# Nanobody mutations against a MerR family regulator

The target is a MerR family transcriptional regulator from Calditrichota, or possibly one domain of it.

Target sequence: METERQNYFTITEAANRLAISKDLVDKFIKRGWIIPVEEGKRRKLTPYALRRLNQIVALYEQSCSFEKIENYLNH

Starting nanobody, numbered sequentially along the chain: QVQLVESGGGLVQPGGSLRLSCAASGFTVSNAGLAWFRQAPGKEREGVSWLRSGGDIATYVDSVKDRFTISRHNANNTVYLQMNMLKPEDTAIYYCAARFPKSKKNPGPGRTYWGQGTQVTVSS

Folding the sequences together gives this model.
Amino acid sequence: METERQNYFTITEAANRLAISKDLVDKFIKRGWIIPVEEGKRRKLTPYALRRLNQIVALYEQSCSFEKIENYLNH
Amino acid sequence: QVQLVESGGGLVQPGGSLRLSCAASGFTVSNAGLAWFRQAPGKEREGVSWLRSGGDIATYVDSVKDRFTISRHNANNTVYLQMNMLKPEDTAIYYCAARFPKSKKNPGPGRTYWGQGTQVTVSS
Repeated sequence: METERQNYFTITEAANRLAISKDLVDKFIKRGWIIPVEEGKRRKLTPYALRRLNQIVALYEQSCSFEKIENYLNH
Repeated sequence: QVQLVESGGGLVQPGGSLRLSCAASGFTVSNAGLAWFRQAPGKEREGVSWLRSGGDIATYVDSVKDRFTISRHNANNTVYLQMNMLKPEDTAIYYCAARFPKSKKNPGPGRTYWGQGTQVTVSS
């Protein structure tokens, strides 16, 4: 019998999956660009949040300023 | 086809040095975000160093600062990790990773690629 699990990601798992630092993920959370959920008193990312993180990281990798990233996200 | 191939691992005594190489094909390393990760036995994979796409800004986890140096060599399409003053706790499989900066057209489904890893063992 398979145990049902939610596919939420810890901040470490998300950073590992995208090959970025945890510090970068934390910066995006502090700016409100990524909204974590609480699971057992830990902050985790939903699959939607991970997809959004992936988009933000792609802009960051192009050396976009945080202002340019913010403008992209508000479209 | 994208490939990342690590080499340069091996057995080294504490205090020694190794230089890891990551040969890339199927993309240009100057156009990618680059990273080294490691996984010690019984632990989850953790980041070690990162090099931002299009720039020379390198970042490191605190445990390797001043000992490890990540670099990019565009002429041979290779990423390096120079590891000095090695400690037994640096023993791990080291993985090279790359992210492509093609987000202007497809920002959501970014692709991350990983090498197969190279073993570094630091012991007396």

Every structure and outcome here is a computer prediction, and none comes from a binding measurement.

## The CDR3 loop

What does Arg99Val/Lys104Glu do in the binder's CDR3? It ranks far worse than the starting design, with no reliable pose predicted. Arg99 originally lies against the target's Leu18 and Val57 and hydrogen-bonds to its Asn54, while Lys104 only grazes its Gln62. Valine lacks arginine's reach and polar tip, a plausible cause, but the charge reversal at 104 may contribute too.

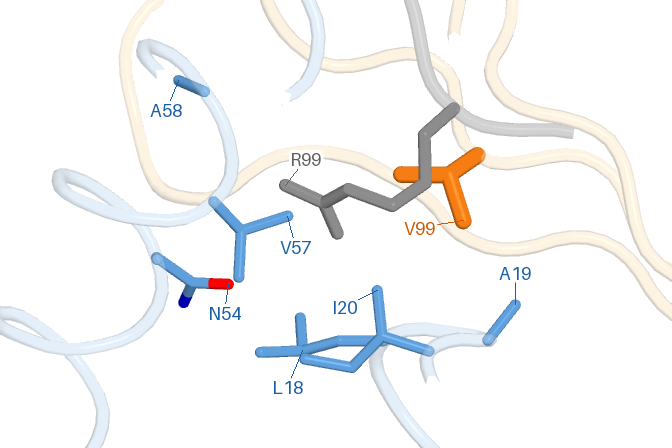
Arg99Val near the target's Leu18, Asn54 and Val57, with the old side chain gray, the new one orange and target residues blue. Each close-up shows one of several predicted models, with close polar atoms joined by dashes; the text goes by what most predictions agree on, which may be fewer bonds.

How does Ser103Asn fare, further along the same loop? The ranking is about unchanged, so the starting design remains the running best. Serine just brushes the target's Gln62, and asparagine finds no lasting partner, although the binder's Pro109 settles against the target's Asn54. There seems to be little to lose at 103.

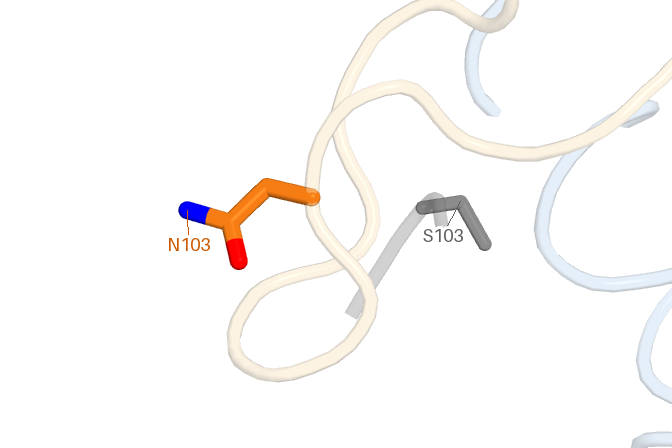
Ser103Asn, with the old binder overlaid on the new pose and no target residue near enough to draw.

And what of the more hydrophobic Ser103Ile/Gly110Val? This mutant also comes out about level in the prediction and is set aside. Ile103 rests on the target's Leu59 and Gln62, and Val110 keeps glycine's backbone hydrogen bond to the target's Asn54 while adding side-chain contact. The binder's Arg99 also forms a salt bridge with the target's Glu61. The contacts do not explain why these additions bring no gain.

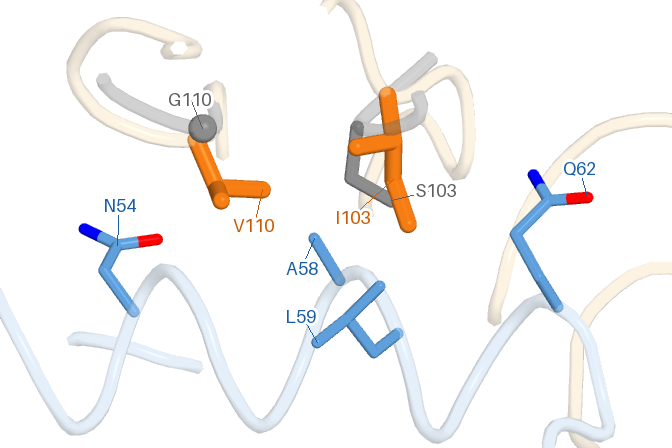
Ser103Ile/Gly110Val beside the target's Asn54, Ala58, Leu59 and Gln62.

## CDR1 and CDR3

What difference does a methyl group make, with Gly33Ala in CDR1? The modelled interaction gets stronger, and this mutant becomes the running best. Glycine hardly reaches the target's Glu61, whereas alanine sits against it, probably filling a small gap.

The neighbours adjust as well. The binder's Ser53 trades packing on Glu61 for a backbone-to-backbone hydrogen bond with it, and Arg99 shifts its packing from the target's Val57 to Glu61. In the framework, Arg45 gains a hydrogen bond to the target's Asn16.

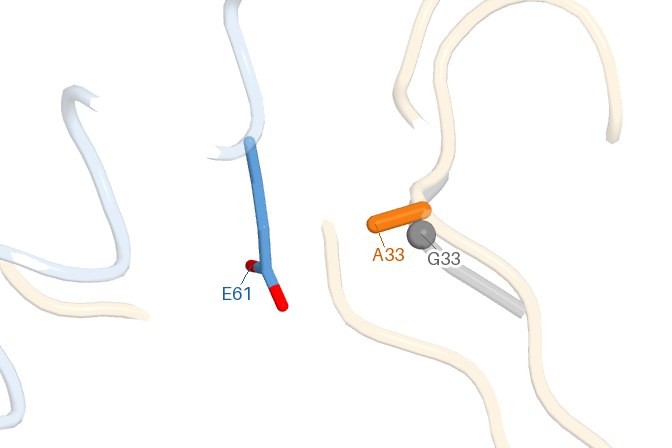
Gly33Ala next to the target's Glu61.

What happens when a CDR3 glycine takes on a ring, in Gly108Tyr? The mutant comes out ahead in the prediction, and the running best now carries Ala33 and Tyr108. Where glycine only skims the target's Ala58, tyrosine lies against Gln55 and Ala58 and hydrogen-bonds to the target's Tyr72. The binder's Arg99 gains a hydrogen bond to the backbone of the target's Leu18, while Pro109 leaves Asn54. The broad ring presumably covers surface that glycine leaves bare.

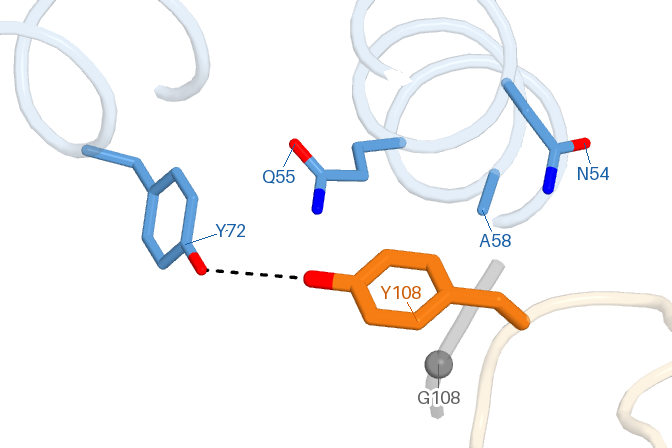
Gly108Tyr among the target's Asn54, Gln55, Ala58 and Tyr72.

How does the design respond to Pro107Asn, right next door? It ranks worse than the running best. Proline makes only glancing contact with the target's Gln62, and asparagine holds none steadily. Although the binder's Pro101 now meets Gln62, Tyr108 stops packing on the target's Gln55 and Ala58, and Arg52 slips off its Glu61. Proline restricts the backbone, so its role may be to position the neighbouring ring.

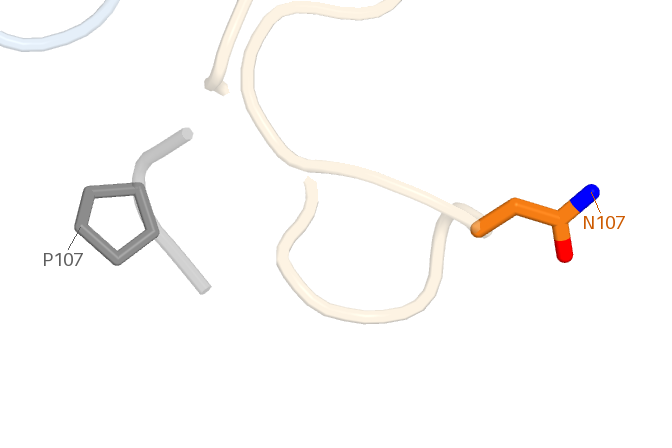
Pro107Asn, with the earlier binder superimposed on the new pose and no target residue within drawing range.

What does Arg99Ser do on its own? It falls far behind in the prediction, and no dependable complex emerges. In the running best, Arg99 packs against the target's Leu18 and Glu61, hydrogen-bonds to Asn54 and the Leu18 backbone, and forms a salt bridge with Glu61. Serine is uncharged and presumably much too short to span these partners. Here the loss traces to position 99 alone.

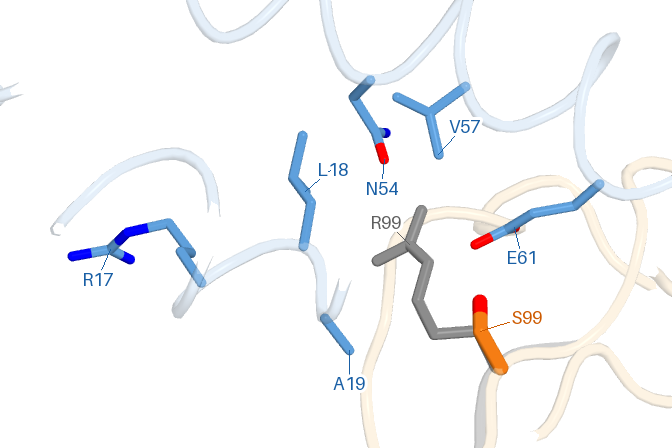
Arg99Ser overlaid on the earlier design's pose, near the target's Leu18, Asn54 and Glu61.

What about another CDR3 proline, changed by Pro109Asn? The modelled interaction stays much the same, and proline is retained. Asparagine replaces faint contacts with the target's Asn54, Ala58 and Glu61 by a hydrogen bond to Asn54. The binder's Pro107 backbone bonds to the target's Gln62, and Tyr108 moves its packing from Ala58 to Leu59 and Tyr72. However, the binder's Ser53 and Arg99 each give up hydrogen bonding to the target backbone, so gains and losses may cancel.

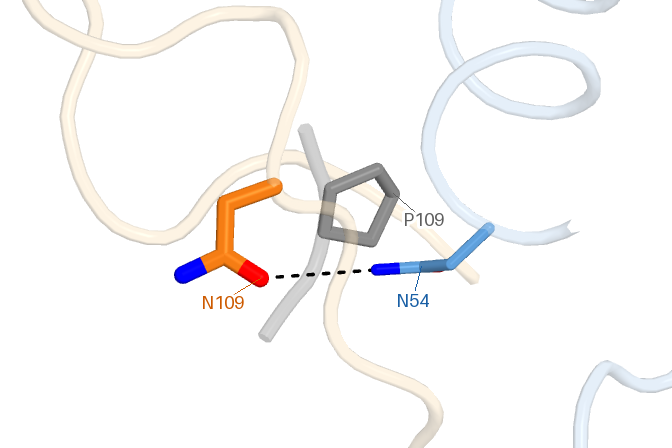
Pro109Asn by the target's Asn54, with the old binder overlaid on the new pose.

Where does Ala33Phe/Tyr108Arg leave the design? It ranks worse than the running best. Phe33 keeps contact with the target's Glu61 and reaches Ile20, but Arg108 replaces none of tyrosine's contacts. The binder's Arg52 also loses its packing on Glu61, and Arg99 its bond to the Leu18 backbone. Crowding at 33 or the missing ring at 108 could be responsible, and this pair cannot separate them.

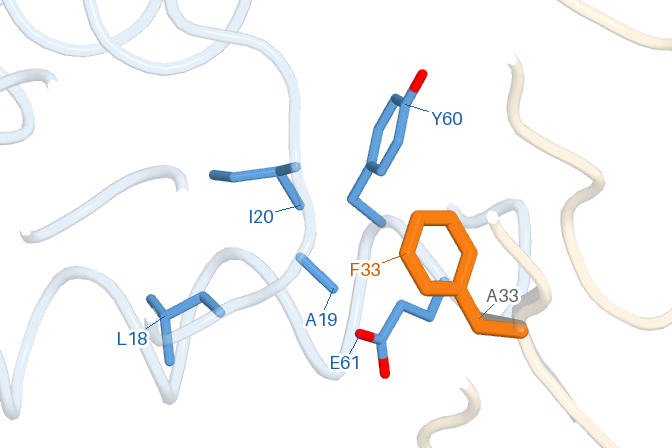
Ala33Phe near the target's Ile20, Tyr60 and Glu61.

## Across the CDR loops

What follows from Arg52Gln in CDR2? The modelled interaction gets weaker. Arginine lies along the target's Tyr60 and Glu61, while glutamine stays on Tyr60 and hydrogen-bonds to its backbone but no longer reaches Glu61. A long, positive side chain probably suits this acidic neighbour better than a shorter, neutral amide.

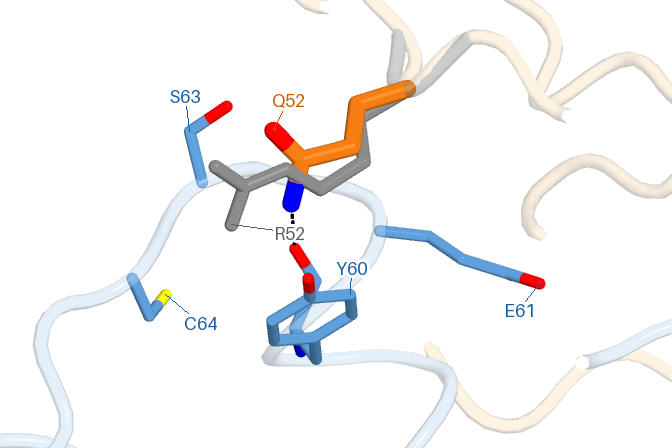
Arg52Gln beside the target's Tyr60, Glu61, Ser63 and Cys64.

How is Thr112Glu received near the end of CDR3? It ranks far worse, and the prediction settles on no convincing arrangement. Threonine hydrogen-bonds to the backbone of the target's Arg17. A glutamate might seem a natural partner for an arginine, but the existing bond is to the main chain. Glutamate is longer and normally cannot donate a hydrogen bond, which may account for the loss.

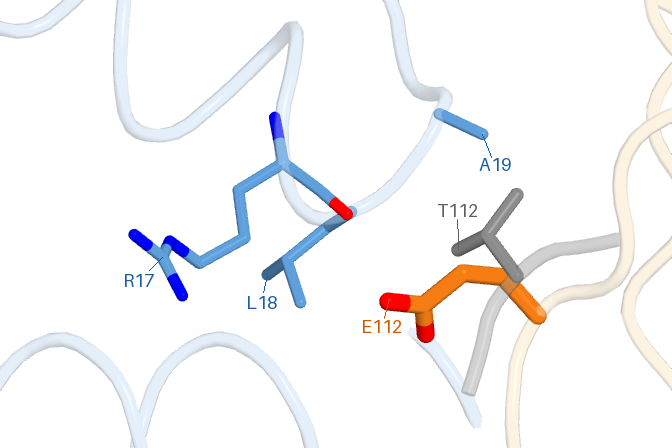
Thr112Glu near the target's Arg17, Leu18 and Ala19.

What is the effect of removing a hydroxyl with Tyr108Phe? The mutant is roughly level in the prediction, and tyrosine stays. Phenylalanine loses the hydrogen bond to the target's Tyr72 but still covers Gln55 and Ala58, and the binder's Pro109 joins it on Ala58. This suggests that the ring matters more than the hydroxyl.

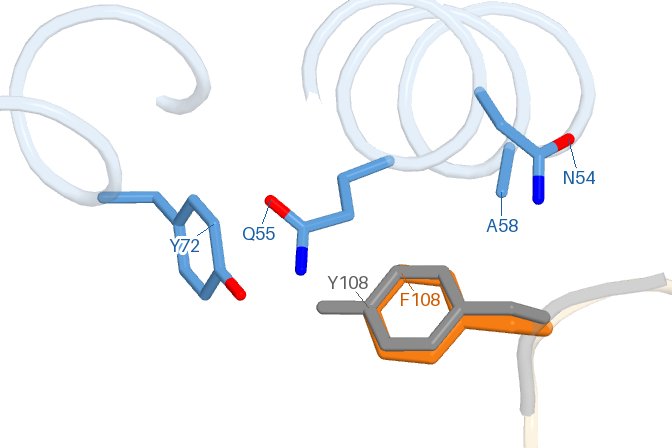
Tyr108Phe among the target's Asn54, Gln55, Ala58 and Tyr72.

And if a CDR1 alanine grows, as in Ala35Leu? The mutant comes out far behind in the prediction, without a trustworthy pose. Alanine only just meets the target's Ala19, in a loop that the binder's Phe37, Trp50 and Trp114 also contact. Leucine may crowd that loop or disturb the nanobody's own packing. Light contact need not mean spare room.

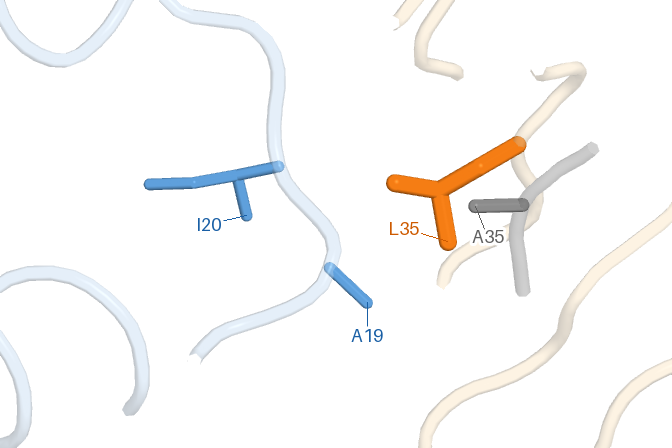
Ala35Leu next to the target's Ala19 and Ile20.

What does the combination Ala33Thr/Tyr108Phe give? The modelled interaction gets much weaker. Thr33 still meets the target's Glu61, but the binder's Arg52 loses its packing there and Ser53 its backbone-to-backbone bond. Phe108 has no stable contact, and the binder's Glu44 leaves the target's Thr12. Since Tyr108Phe alone changes little, the likely cause is the branched threonine, by itself or together with phenylalanine.

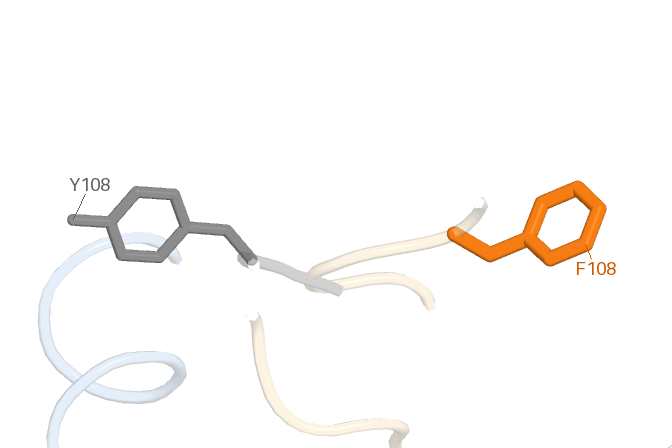
Tyr108Phe in the double mutant, with the old binder overlaid on the new pose and no target residue close enough to show.

## CDR2 and CDR3

What does a ring do in CDR2, with Ser53Tyr? The design ranks worse. Tyrosine keeps the backbone-to-backbone bond with the target's Glu61 and packs on Glu61 and Gln62, but serine's other hydrogen bonding, to the Glu61 backbone and to Ser63, disappears. The binder's Arg99 and Tyr108 also lose their bonds to the target's Leu18 and Tyr72, respectively. Added packing apparently does not repay the close polar fit of a small residue.

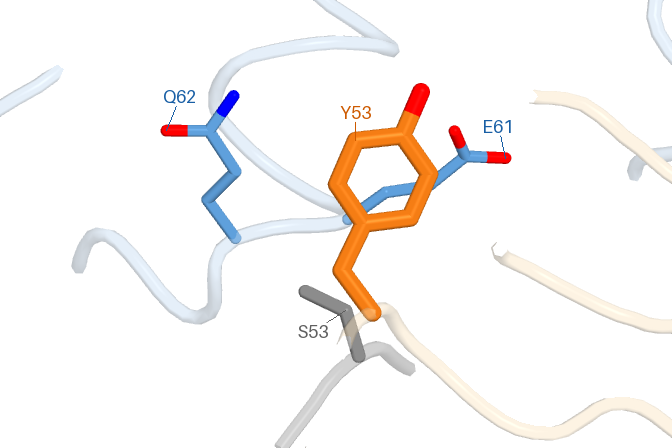
Ser53Tyr beside the target's Glu61 and Gln62.

How does a large aromatic residue fare in CDR3, with Arg99Trp? It ranks far worse, and no credible pose is found. Tryptophan has bulk, but it is rigid and uncharged, so it cannot form arginine's salt bridge with the target's Glu61 and is unlikely to link Leu18 and Asn54 as well. Taken with serine and valine, this suggests a need for length, flexibility and charge together.

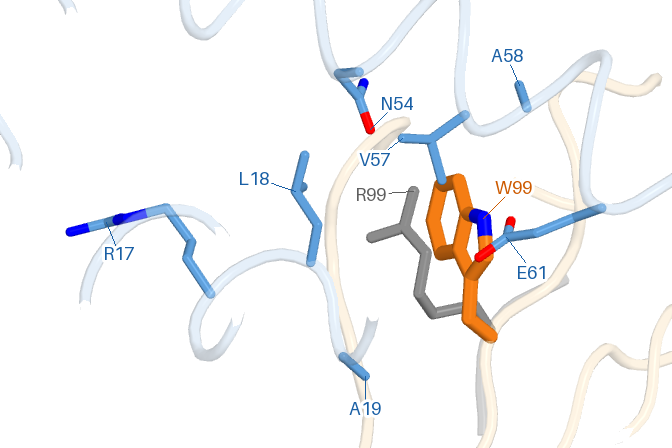
Arg99Trp placed on the earlier design's pose, near the target's Leu18, Asn54, Val57 and Glu61.

What comes of replacing adjacent CDR2 glycines, in Gly54Arg/Gly55His? The mutant comes out ahead in the prediction and becomes the running best. Neither glycine has a lasting target contact, nor does the binder's new Arg54, and His55 only brushes the target's Ser63. The contacts therefore do not explain the gain. A stiffer loop or more positive charge near the target's Glu61 might help, but neither mutation can be credited alone.

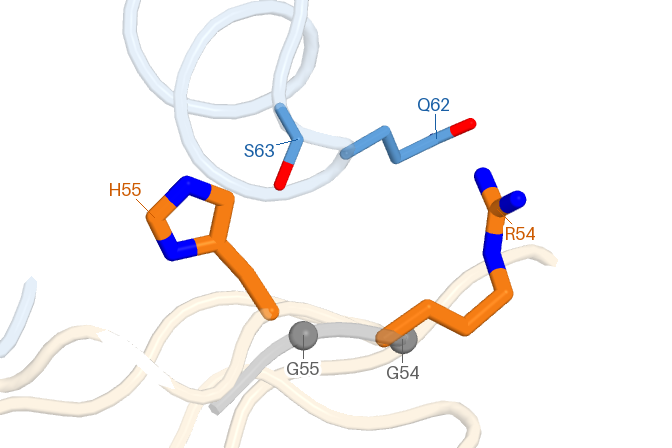
Gly54Arg/Gly55His near the target's Gln62 and Ser63.

How does Arg52Phe/Gly110Ala, spanning CDR2 and CDR3, compare? The modelled interaction gets weaker, and neither mutation is kept. Phe52 preserves packing on the target's Tyr60 and Glu61 and adds Cys64, while Ala110, like glycine, remains a marginal contact near the target's Asn54. The binder's Arg54 gains contact with Gln62, but Ser53 loses its backbone bonds to the target's Glu61 and Ser63. As with glutamine, the missing charge at 52 may matter, although Ala110 could share the blame.

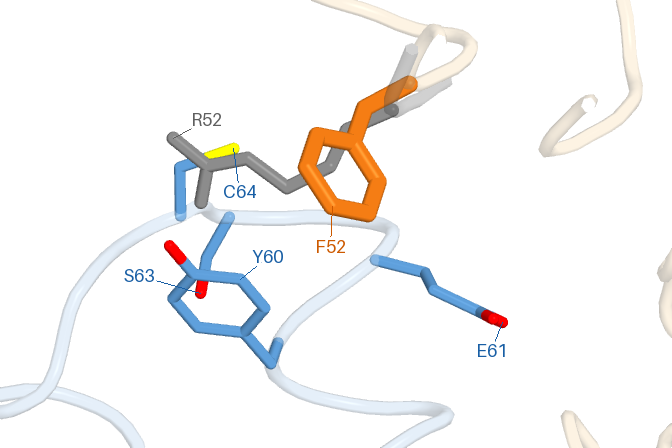
Arg52Phe beside the target's Tyr60, Glu61, Ser63 and Cys64.

## The whole interface

The best design overall carries Gly33Ala/Gly54Arg/Gly55His/Gly108Tyr. It ranks far better than the start, with a moderately confident predicted interface.

Final sequence: QVQLVESGGGLVQPGGSLRLSCAASGFTVSNAALAWFRQAPGKEREGVSWLRSRHDIATYVDSVKDRFTISRHNANNTVYLQMNMLKPEDTAIYYCAARFPKSKKNPYPGRTYWGQGTQVTVSS

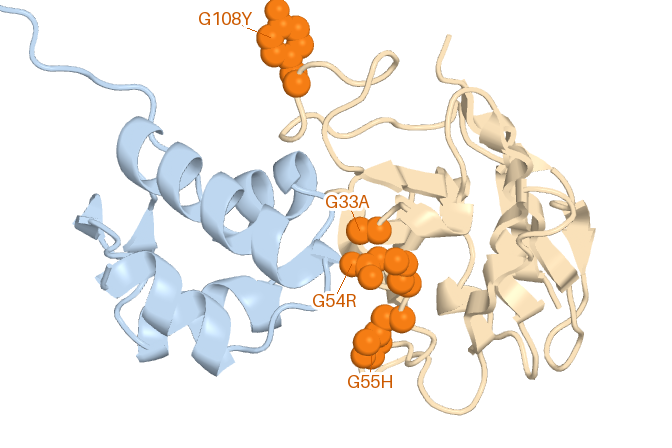
The final complex, with the target pale blue, the binder pale orange and side chains that differ from the start as orange spheres.

The predictions favor a binder that surrounds the target's Glu61. That means arginine at 99 to link it with Leu18 and Asn54, arginine at 52 along Tyr60, a small alanine at 33, and serine at 53 for close backbone hydrogen bonding. They also favor the Arg54/His55 pair and an aromatic ring at 108, although Tyr108 is not among the final model's steady contacts.

On the target's stretch from Asn16 to Ser21, the binder's Phe37, Trp50 and Trp114 supply aromatic packing, while Arg45, Trp50 and Thr112 supply hydrogen bonds. Of these, only Thr112 is tested by mutation. The predictions argue against replacing Arg99, Arg52 or Pro107, adding bulk at 35 or 53, putting glutamate at 112 and, less certainly, going beyond alanine at 33. Extra contacts at 103, 109 and 110 bring no predicted benefit.